Designing a minibinder against an acyl carrier protein

The target is an acyl carrier protein from Actinomycetes, possibly one domain of a longer protein. Proteins of this family carry growing acyl chains on a cofactor attached to a conserved serine.

Target sequence: MTIADIIKDILVTKLYVESSPDEIALDDHFHRDLGVDSLGFVELRYQVEEKFGISVSDDDFNPENFMSIGTLVAYIEKAQTAAVPAVK

The binder is a 90-residue helical minibinder. Its starting version is the first incumbent, meaning the best design so far, and each variant is built on the incumbent of the moment.

Starting binder sequence: SSRAVYHLLVGVRRFIMQPLRDPRVKRKVKEAGERVLAAASQGREALRRAVRDLRRVLEEEVEPDSEEVRRGRESVLRAVEDVLEELRQQ

Modelled complex:
Amino acid sequence: MTIADIIKDILVTKLYVESSPDEIALDDHFHRDLGVDSLGFVELRYQVEEKFGISVSDDDFNPENFMSIGTLVAYIEKAQTAAVPAVK
Amino acid sequence: SSRAVYHLLVGVRRFIMQPLRDPRVKRKVKEAGERVLAAASQGREALRRAVRDLRRVLEEEVEPDSEEVRRGRESVLRAVEDVLEELRQQ
Repeated sequence: MTIADIIKDILVTKLYVESSPDEIALDDHFHRDLGVDSLGFVELRYQVEEKFGISVSDDDFNPENFMSIGTLVAYIEKAQTAAVPAVK
Repeated sequence: SSRAVYHLLVGVRRFIMQPLRDPRVKRKVKEAGERVLAAASQGREALRRAVRDLRRVLEEEVEPDSEEVRRGRESVLRAVEDVLEELRQQ
């Protein structure tokens, strides 16, 4: 599963957006297009940290990073690259 | 402080989405939670007032008329008390 696929699953199963996964596009905006509200963004931040093993700082929890699925994917890829590799 | 508020707000949202059914009650709880979120960047006193308001809404507006609602309300109220205790010590 891609990062985008995992985010779409979060949107449907945890945030209960009405769109189906097939209808959700990378350039859909969380607030404007998918109806995610302020408390929904808090849940999204929590799920991103849990699913991807990253820490989203208060500075990174901002409208630019959390604008669309595409911008969030780019943020996550950057954050995973910057993280100290975990020994399995 | 910030982590406790974060966990409280996650709990509030989940409580609204799952056990609550009355749209009016959902709105009141949601609005109180949103005020907590906004107050987190406005300082300790604003945050304390917002969290106390959320507690009042949960206690006064949410009838525990099912086991699921009762347990969910208690869970969120415990998270509220954790935040208030943390703010008192700071």

The site centers on a target helix running from Ser38 to Glu49. Leu39, Val42 and Tyr46 give it a greasy side, while Glu43 and Glu49 add negative charge and Arg45 a positive one. Around it lie Lys14, Leu15, Tyr16, Asp37, Asp58 and Phe61. The starting binder meets this surface mostly with its first helix, helped by the second. All structures and outcomes here are computed by a model, not measured, so whether any design really binds is unknown.

What happens when two greasy contact positions on the binder change together, Leu9Arg on helix 1 and Leu37Phe on helix 2?

Prediction: the pair is expected to be a far weaker binder, and the starting design stays the incumbent. The original Leu9 packs against the target's Leu39 and Val42, and Leu37 against Ser38 and Val42. The variant has no dependable modelled pose, so its new contacts can't be read. A charged arginine facing greasy residues is a plausible cause, but the pair doesn't separate the two mutations.

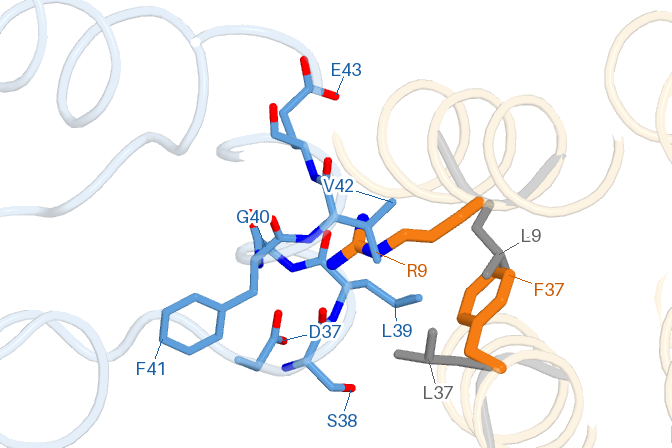
Leu9Arg/Leu37Phe laid onto the earlier design's pose, with the old side chains gray, the new ones orange and target residues including Leu39 and Val42 blue. These views use one predicted model apiece and draw its polar contacts as dashes; the description keeps to bonds found in a majority of the models.

Can helix 1 of the binder take Tyr6Lys/Leu9Met?

Prediction: this variant strongly underperforms in silico, and the incumbent is unchanged. Tyr6 originally lies against the target's Val42 and Arg45, next to Leu9 on Leu39 and Val42. The model doesn't settle on a trustworthy pose for the replacements. Lysine gives up an aromatic ring and brings positive charge toward Arg45, which may hurt, though Leu9Met could share the blame.

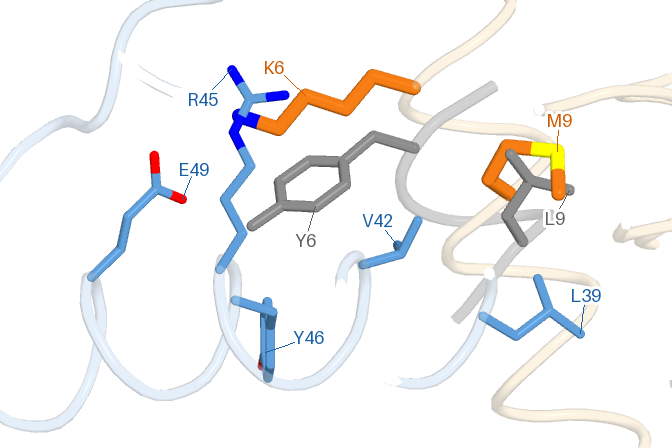
Tyr6Lys/Leu9Met, with the target's Leu39, Val42, Arg45, Tyr46 and Glu49.

How does the binder's helix 2 respond to Leu37Phe/Gln42Arg?

Prediction: computed binding goes up, and both mutations are carried into a new incumbent. Phe37 keeps Leu37's contacts with the target's Ser38 and Val42 and adds Phe61. Residue 42 has no steady target contact before or after, and Arg13 loses its packing on Leu15. The larger aromatic side chain probably helps by reaching Phe61, although Gln42Arg isn't tested separately.

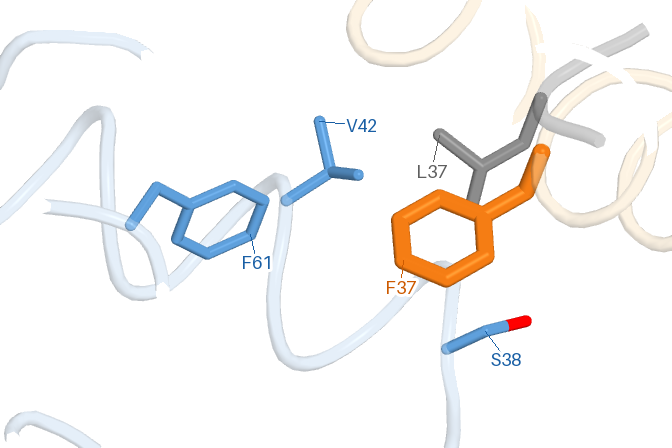
Leu37Phe beside the target's Ser38, Val42 and Phe61.

On helix 1, what does Arg13Tyr do by itself?

Prediction: the mutation is predicted to be severely damaging, so Arg13 stays. That arginine hydrogen-bonds to the backbone of the target's Lys14 and packs on Leu39 and Glu43. With tyrosine, the model offers no pose to rely on. As a single change, Arg13Tyr accounts for the drop in this design, but the contacts don't say why.

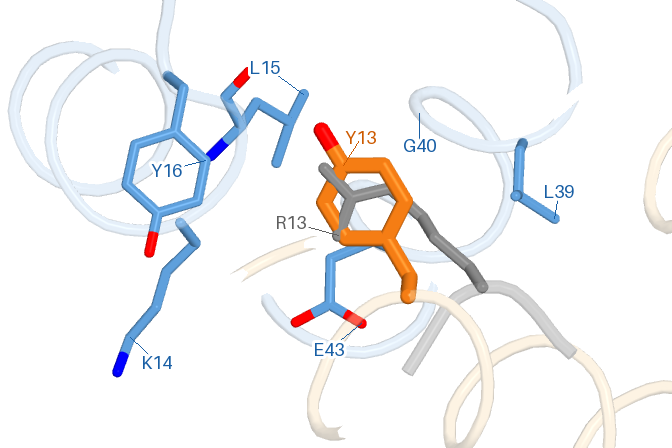
Arg13Tyr near the target's Lys14, Leu15, Tyr16, Leu39, Gly40 and Glu43.

Does Val83Ala matter, on a helix 4 position away from the target?

Prediction: yes, the variant outperforms the incumbent in silico and replaces it. Neither valine nor alanine makes a steady contact with the target. The mutation stands alone, so the gain belongs to it, but the interface doesn't explain it.

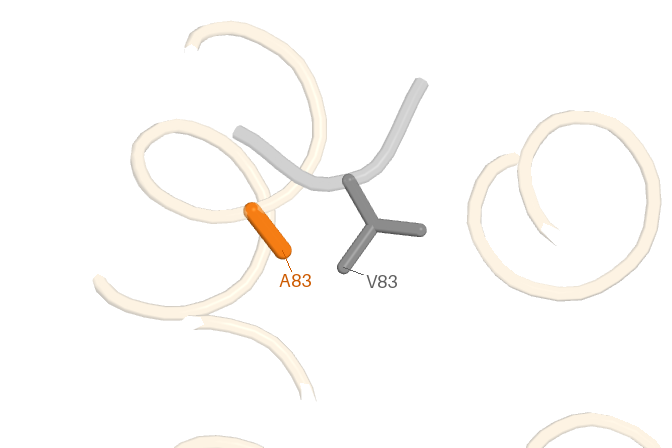
Val83Ala on the binder, with no target residue close enough to be drawn.

What follows from Arg14Asn on helix 1 together with Gly33Ala on helix 2?

Prediction: this is expected to be a weaker binder, and the incumbent holds. Arg14 forms a salt bridge with the target's Glu43 and packs on Tyr46, whereas Asn14 only grazes Glu43. Ala33 does pack on Leu39, where Gly33 hardly reached it. Asparagine is shorter and uncharged, so the lost salt bridge may outweigh that small gain.

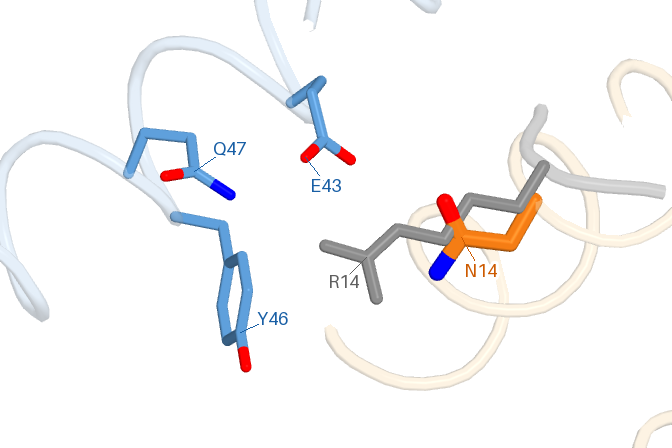
Arg14Asn with the target's Glu43, Tyr46 and Gln47.

If the positive charge at binder position 14 is kept, as in Arg14Lys, is that enough?

Prediction: no, computed binding goes down sharply, and Arg14 is retained. Lysine has no steady target contact in the model, so both the salt bridge with Glu43 and the packing on Tyr46 disappear. This single mutation suggests that charge alone doesn't replace arginine, whose larger charged group can serve both neighbors.

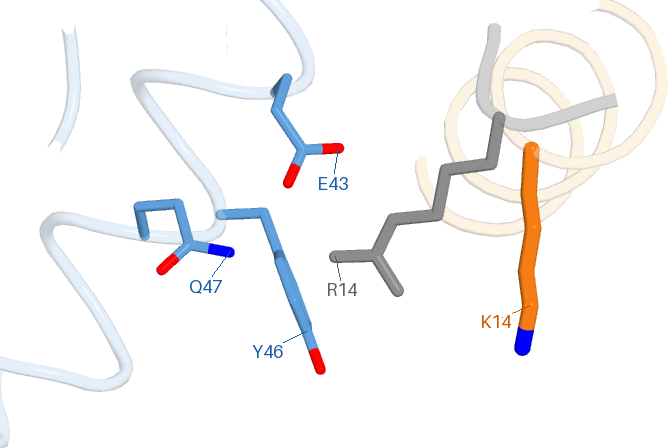
Arg14Lys with the target's Glu43, Tyr46 and Gln47.

What becomes of the two ends of the binder's helix 1 contact with Arg3Tyr/Met17Val?

Prediction: the variant is predicted to be badly damaging, leaving the incumbent in place. Arg3 pairs with the target's Glu49 but also sits near the like-charged Arg45, while Met17 packs on Tyr16. No reliable pose emerges for Tyr3 and Val17. Valine is smaller than methionine and may cover Tyr16 less well, but the pair can't show which mutation does the harm.

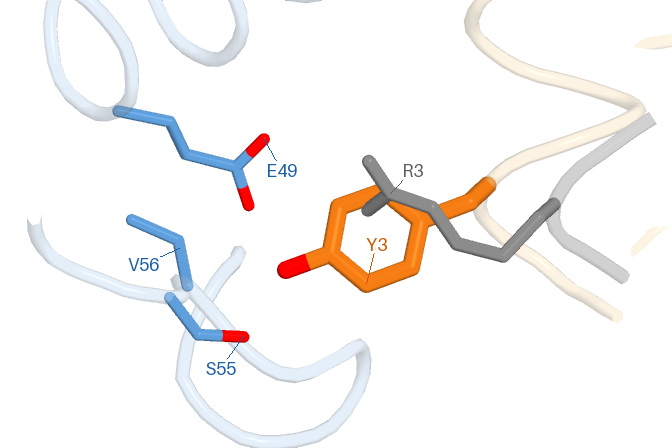
Arg3Tyr laid onto the earlier design's pose, near the target's Glu49, Ser55 and Val56.

Can two charged positions be altered at once, with Arg3Gln on helix 1 and Lys30Arg on helix 2?

Prediction: the pair is tolerated, with computed binding about level, so the incumbent is kept. Gln3 has no steady contact, ending Arg3's salt bridge with the target's Glu49. Arg30 only brushes Leu39, where Lys30 had paired with Asp37, and a backbone hydrogen bond from the binder's Ser1 to Asp58 also goes. These polar contacts may therefore add little in the model, unless one mutation offsets the other.

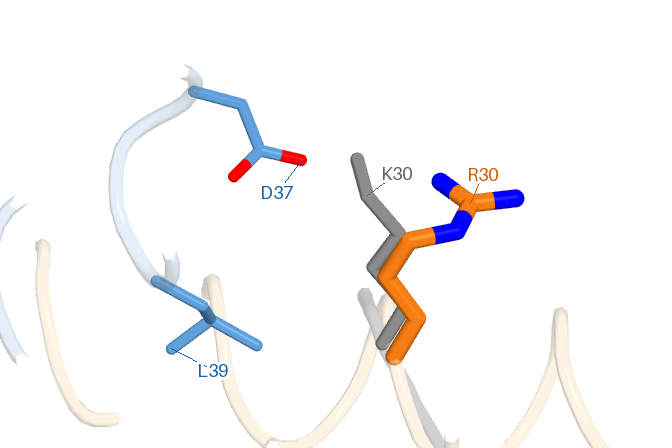
Lys30Arg beside the target's Asp37 and Leu39.

Would an aromatic side chain serve at position 14, as in Arg14Tyr?

Prediction: it is expected to be a much weaker binder, and the arginine remains. The incumbent's Arg14 again pairs with the target's Glu43 and packs on Tyr46, but the variant has no pose firm enough to interpret. Tyrosine lacks the positive charge that suits Glu43, which is a likely part of the loss.

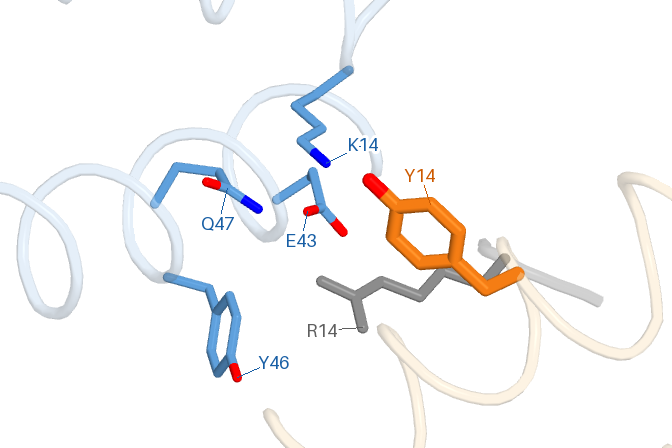
Arg14Tyr laid onto the earlier design's pose, near the target's Lys14, Glu43, Tyr46 and Gln47.

What does Arg13Tyr do when it is joined by Pro19Ala, also on helix 1?

Prediction: together they are computed to be advantageous, and both enter the new incumbent. Tyr13 keeps Arg13's hydrogen bond to the backbone of the target's Lys14 and its packing on Leu39, Gly40 and Glu43. Residue 19 touches nothing on the target, while the binder's Ser1 and Glu34 gain packing on Asp58 and Leu39. Arg13Tyr alone did badly in an earlier incumbent that also lacked Val83Ala. The surrounding sequence seems to matter, but the contacts don't show how.

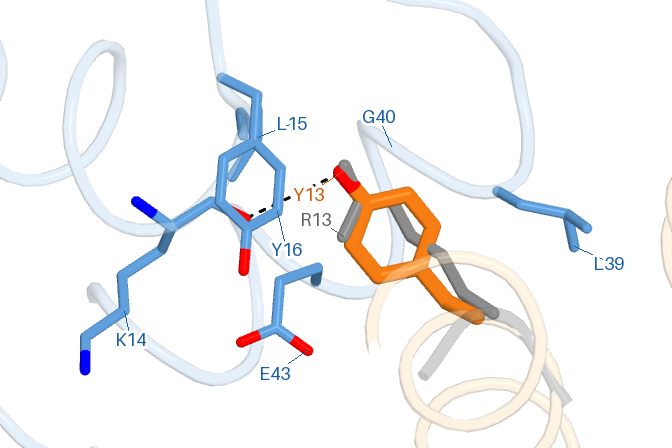
Arg13Tyr with the target's Lys14, Leu15, Tyr16, Leu39, Gly40 and Glu43.

Can a long, greasy side chain stand in at position 14, as in Arg14Met?

Prediction: this variant underperforms by a wide margin in silico, and the incumbent stays. Arg14 gives up its modelled salt bridge with the target's Glu43 and packing on Tyr46 for a methionine with no trustworthy pose. Methionine might suit Tyr46, but it has no charge to offer Glu43.

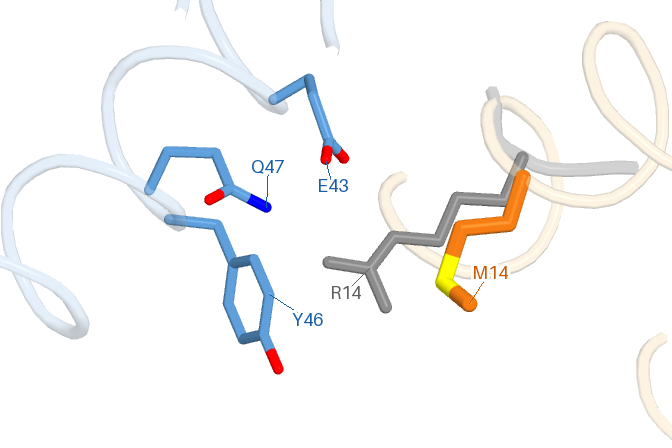
Arg14Met near the target's Glu43, Tyr46 and Gln47.

How do Leu9Val and Tyr13Gln fare together on the binder's first helix?

Prediction: computed binding falls steeply, so neither mutation is kept. Leu9 packs on the target's Val42, while Tyr13 contacts Leu39, Gly40 and Glu43 and hydrogen-bonds to the backbone of Lys14. The replacements have no clear modelled pose. Valine is smaller and glutamine isn't aromatic, so either could weaken the greasy contact, and the test doesn't tell them apart.

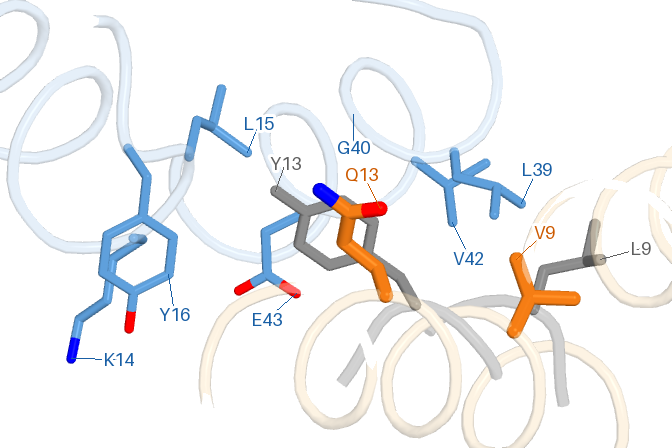
Leu9Val/Tyr13Gln near target residues including Lys14, Leu39, Val42 and Glu43.

Does Asp53Glu, on the binder's helix 3, change anything?

Prediction: hardly, since the variant is predicted to perform about as well as the incumbent, which remains. Both side chains are acidic, and neither steadily touches the target. A small change of length away from the interface fits the flat result.

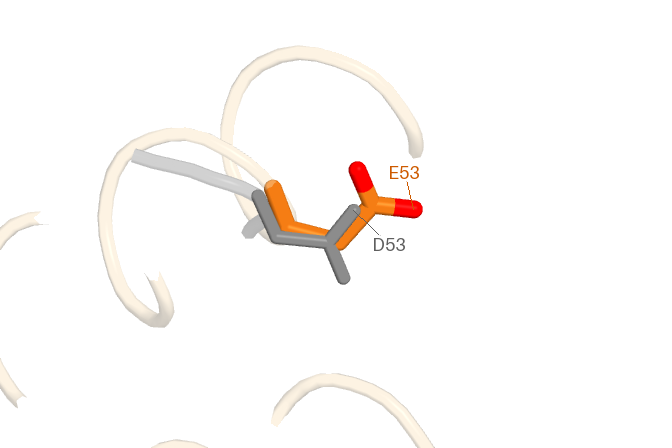
Asp53Glu on the binder, with no target residue close enough to be drawn.

What if the binder's first residue and its helix 1 both gain an aromatic ring, through Ser1Tyr/His7Phe?

Prediction: the pair is expected to be a far weaker binder and is dropped. Tyr1 still packs on the target's Asp58 but loses Ser1's hydrogen bond to it. Phe7 just grazes Tyr46, which His7 didn't steadily contact. Tyr13 gains Leu15 while Tyr6 loses Glu49. These modest shifts don't fully explain so large a drop, and the two mutations aren't separated.

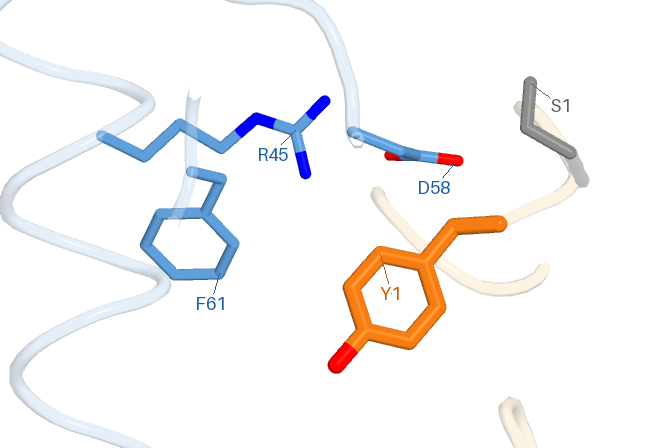
Ser1Tyr near the target's Arg45, Asp58 and Phe61.

Is there room for Tyr13His, paired with Glu59Arg on helix 3?

Prediction: the swap is tolerated, with no real change in computed binding, and the incumbent keeps its place. His13 packs on the target's Leu39 and Glu43 and hydrogen-bonds to Glu43, but loses Gly40 and the bond to the Lys14 backbone. Elsewhere, Leu9 gains Leu39 and Lys30 gains packing on Asp37, while Ser1 and Glu34 lose contacts. Residue 59 stays clear of the target. Histidine is also aromatic and polar, which may be why the exchange comes out even.

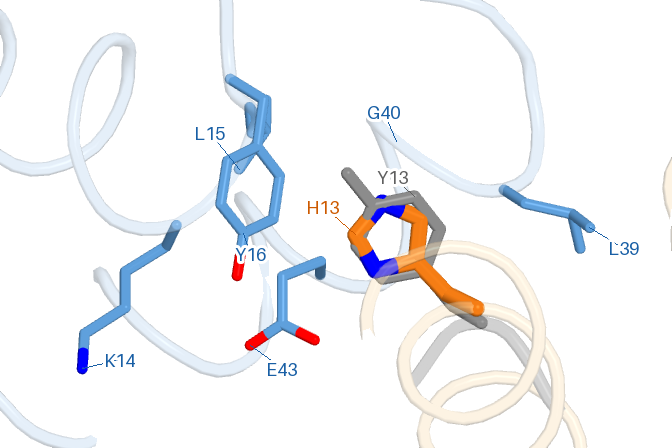
Tyr13His with the target's Lys14, Leu15, Tyr16, Leu39, Gly40 and Glu43.

What if positions 13 and 37 return to their original residues, with Tyr13Arg/Phe37Leu?

Prediction: this is computed to be strongly damaging, so Tyr13 and Phe37 stay. Arg13 is well placed, bonding to the backbone of the target's Lys14 and Leu15 and packing on Leu15, Leu39, Gly40 and Glu43. Leu37, however, no longer reaches Phe61, Leu9 loses Val42, and Ser1 loses Asp58. The smaller, non-aromatic Leu37 is a reasonable suspect, but the pair leaves the cause open.

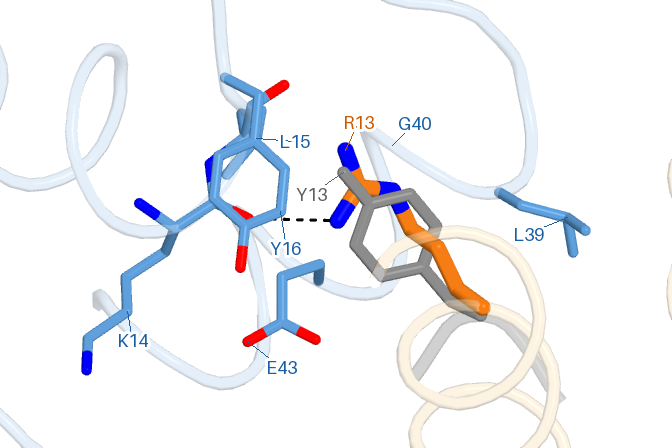
Tyr13Arg with the target's Lys14, Leu15, Tyr16, Leu39, Gly40 and Glu43.

Does Arg14Tyr behave differently now that Tyr13 is its neighbor?

Prediction: no, it again underperforms heavily in silico, and Arg14 is kept. This time the contacts can be read: Tyr14 hydrogen-bonds to the target's Glu43 and Gln47 and packs on Glu43, but loses Tyr46. Leu9 gains Leu39, and Tyr6 loses Glu49. Neutral hydrogen bonds seem a poor substitute for a charged pair with Glu43.

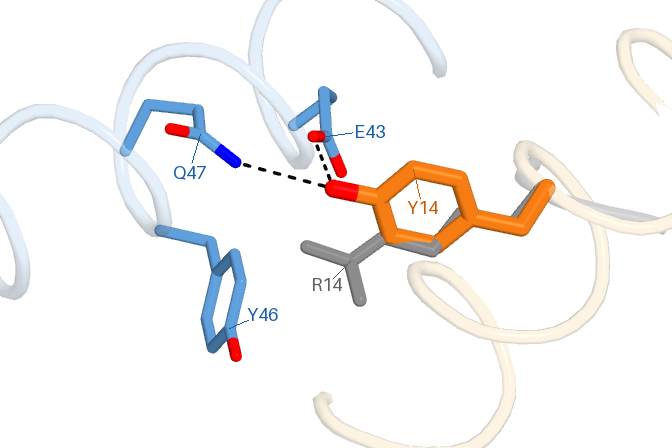
Arg14Tyr with the target's Glu43, Tyr46 and Gln47.

What do His7Leu on helix 1 and Arg48Glu on helix 3 do together?

Prediction: the variant is expected to be a stronger binder than the incumbent and takes over. Leu7 packs on the target's Tyr46, where His7 had no steady contact, while residue 48 stays clear of the target. The gain comes despite the loss of Ser1's packing on Asp58 and Tyr13's bond to the Lys14 backbone. A greasy side chain beside Tyr46 is a likely help, though Arg48Glu can't be ruled out as a contributor.

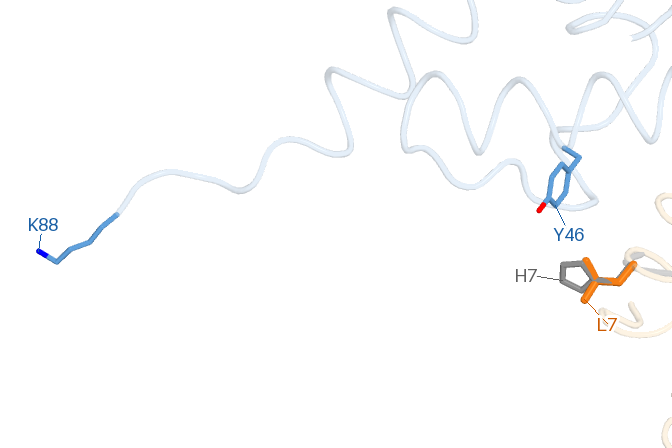
His7Leu near the target's Tyr46 and Lys88.

That last variant is the overall best. It carries His7Leu, Arg13Tyr, Pro19Ala, Leu37Phe, Gln42Arg, Arg48Glu and Val83Ala, and is predicted to be a far stronger binder than the starting design.

Final binder sequence: SSRAVYLLLVGVYRFIMQALRDPRVKRKVKEAGERVFAAASRGREALERAVRDLRRVLEEEVEPDSEEVRRGRESVLRAVEDALEELRQQ

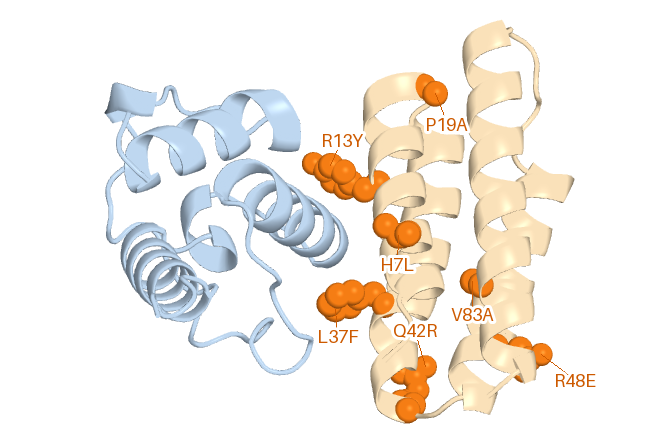
The whole final complex, with the target pale blue, the binder pale orange and the side chains that differ from the start shown as orange spheres.

So what does this target want from a binder? The predictions favor a first helix that lays greasy and aromatic side chains along the target's Leu39, Val42 and Tyr46, with one well-placed arginine among them. That arginine, binder position 14, is the clearest lesson. Lysine, methionine and tyrosine each fail there as single mutations, and asparagine also loses ground, though alongside Gly33Ala. The position appears to need positive charge for Glu43 and enough bulk to pack on Tyr46.

At position 37, the predictions favor phenylalanine, which reaches Phe61 as well as Ser38 and Val42, although both comparisons with leucine include a second mutation. Leucine is the safest choice at position 9. Arginine, methionine and valine all appear there in losing variants, but never alone. Position 7 seems to suit leucine against Tyr46, and position 6 a tyrosine, with the same caution about paired mutations.

Position 13 depends on context. Tyrosine fails in one incumbent and belongs to a gain in a later one, histidine holds level, and glutamine and arginine appear only in losing pairs once tyrosine is in place. The salt bridges from positions 3 and 30 look less critical, since changing both at once costs little.

The main things to avoid are losing Arg14 and putting charge at greasy position 9. Positions away from the interface still deserve testing, because Val83Ala helps in the model without touching the target.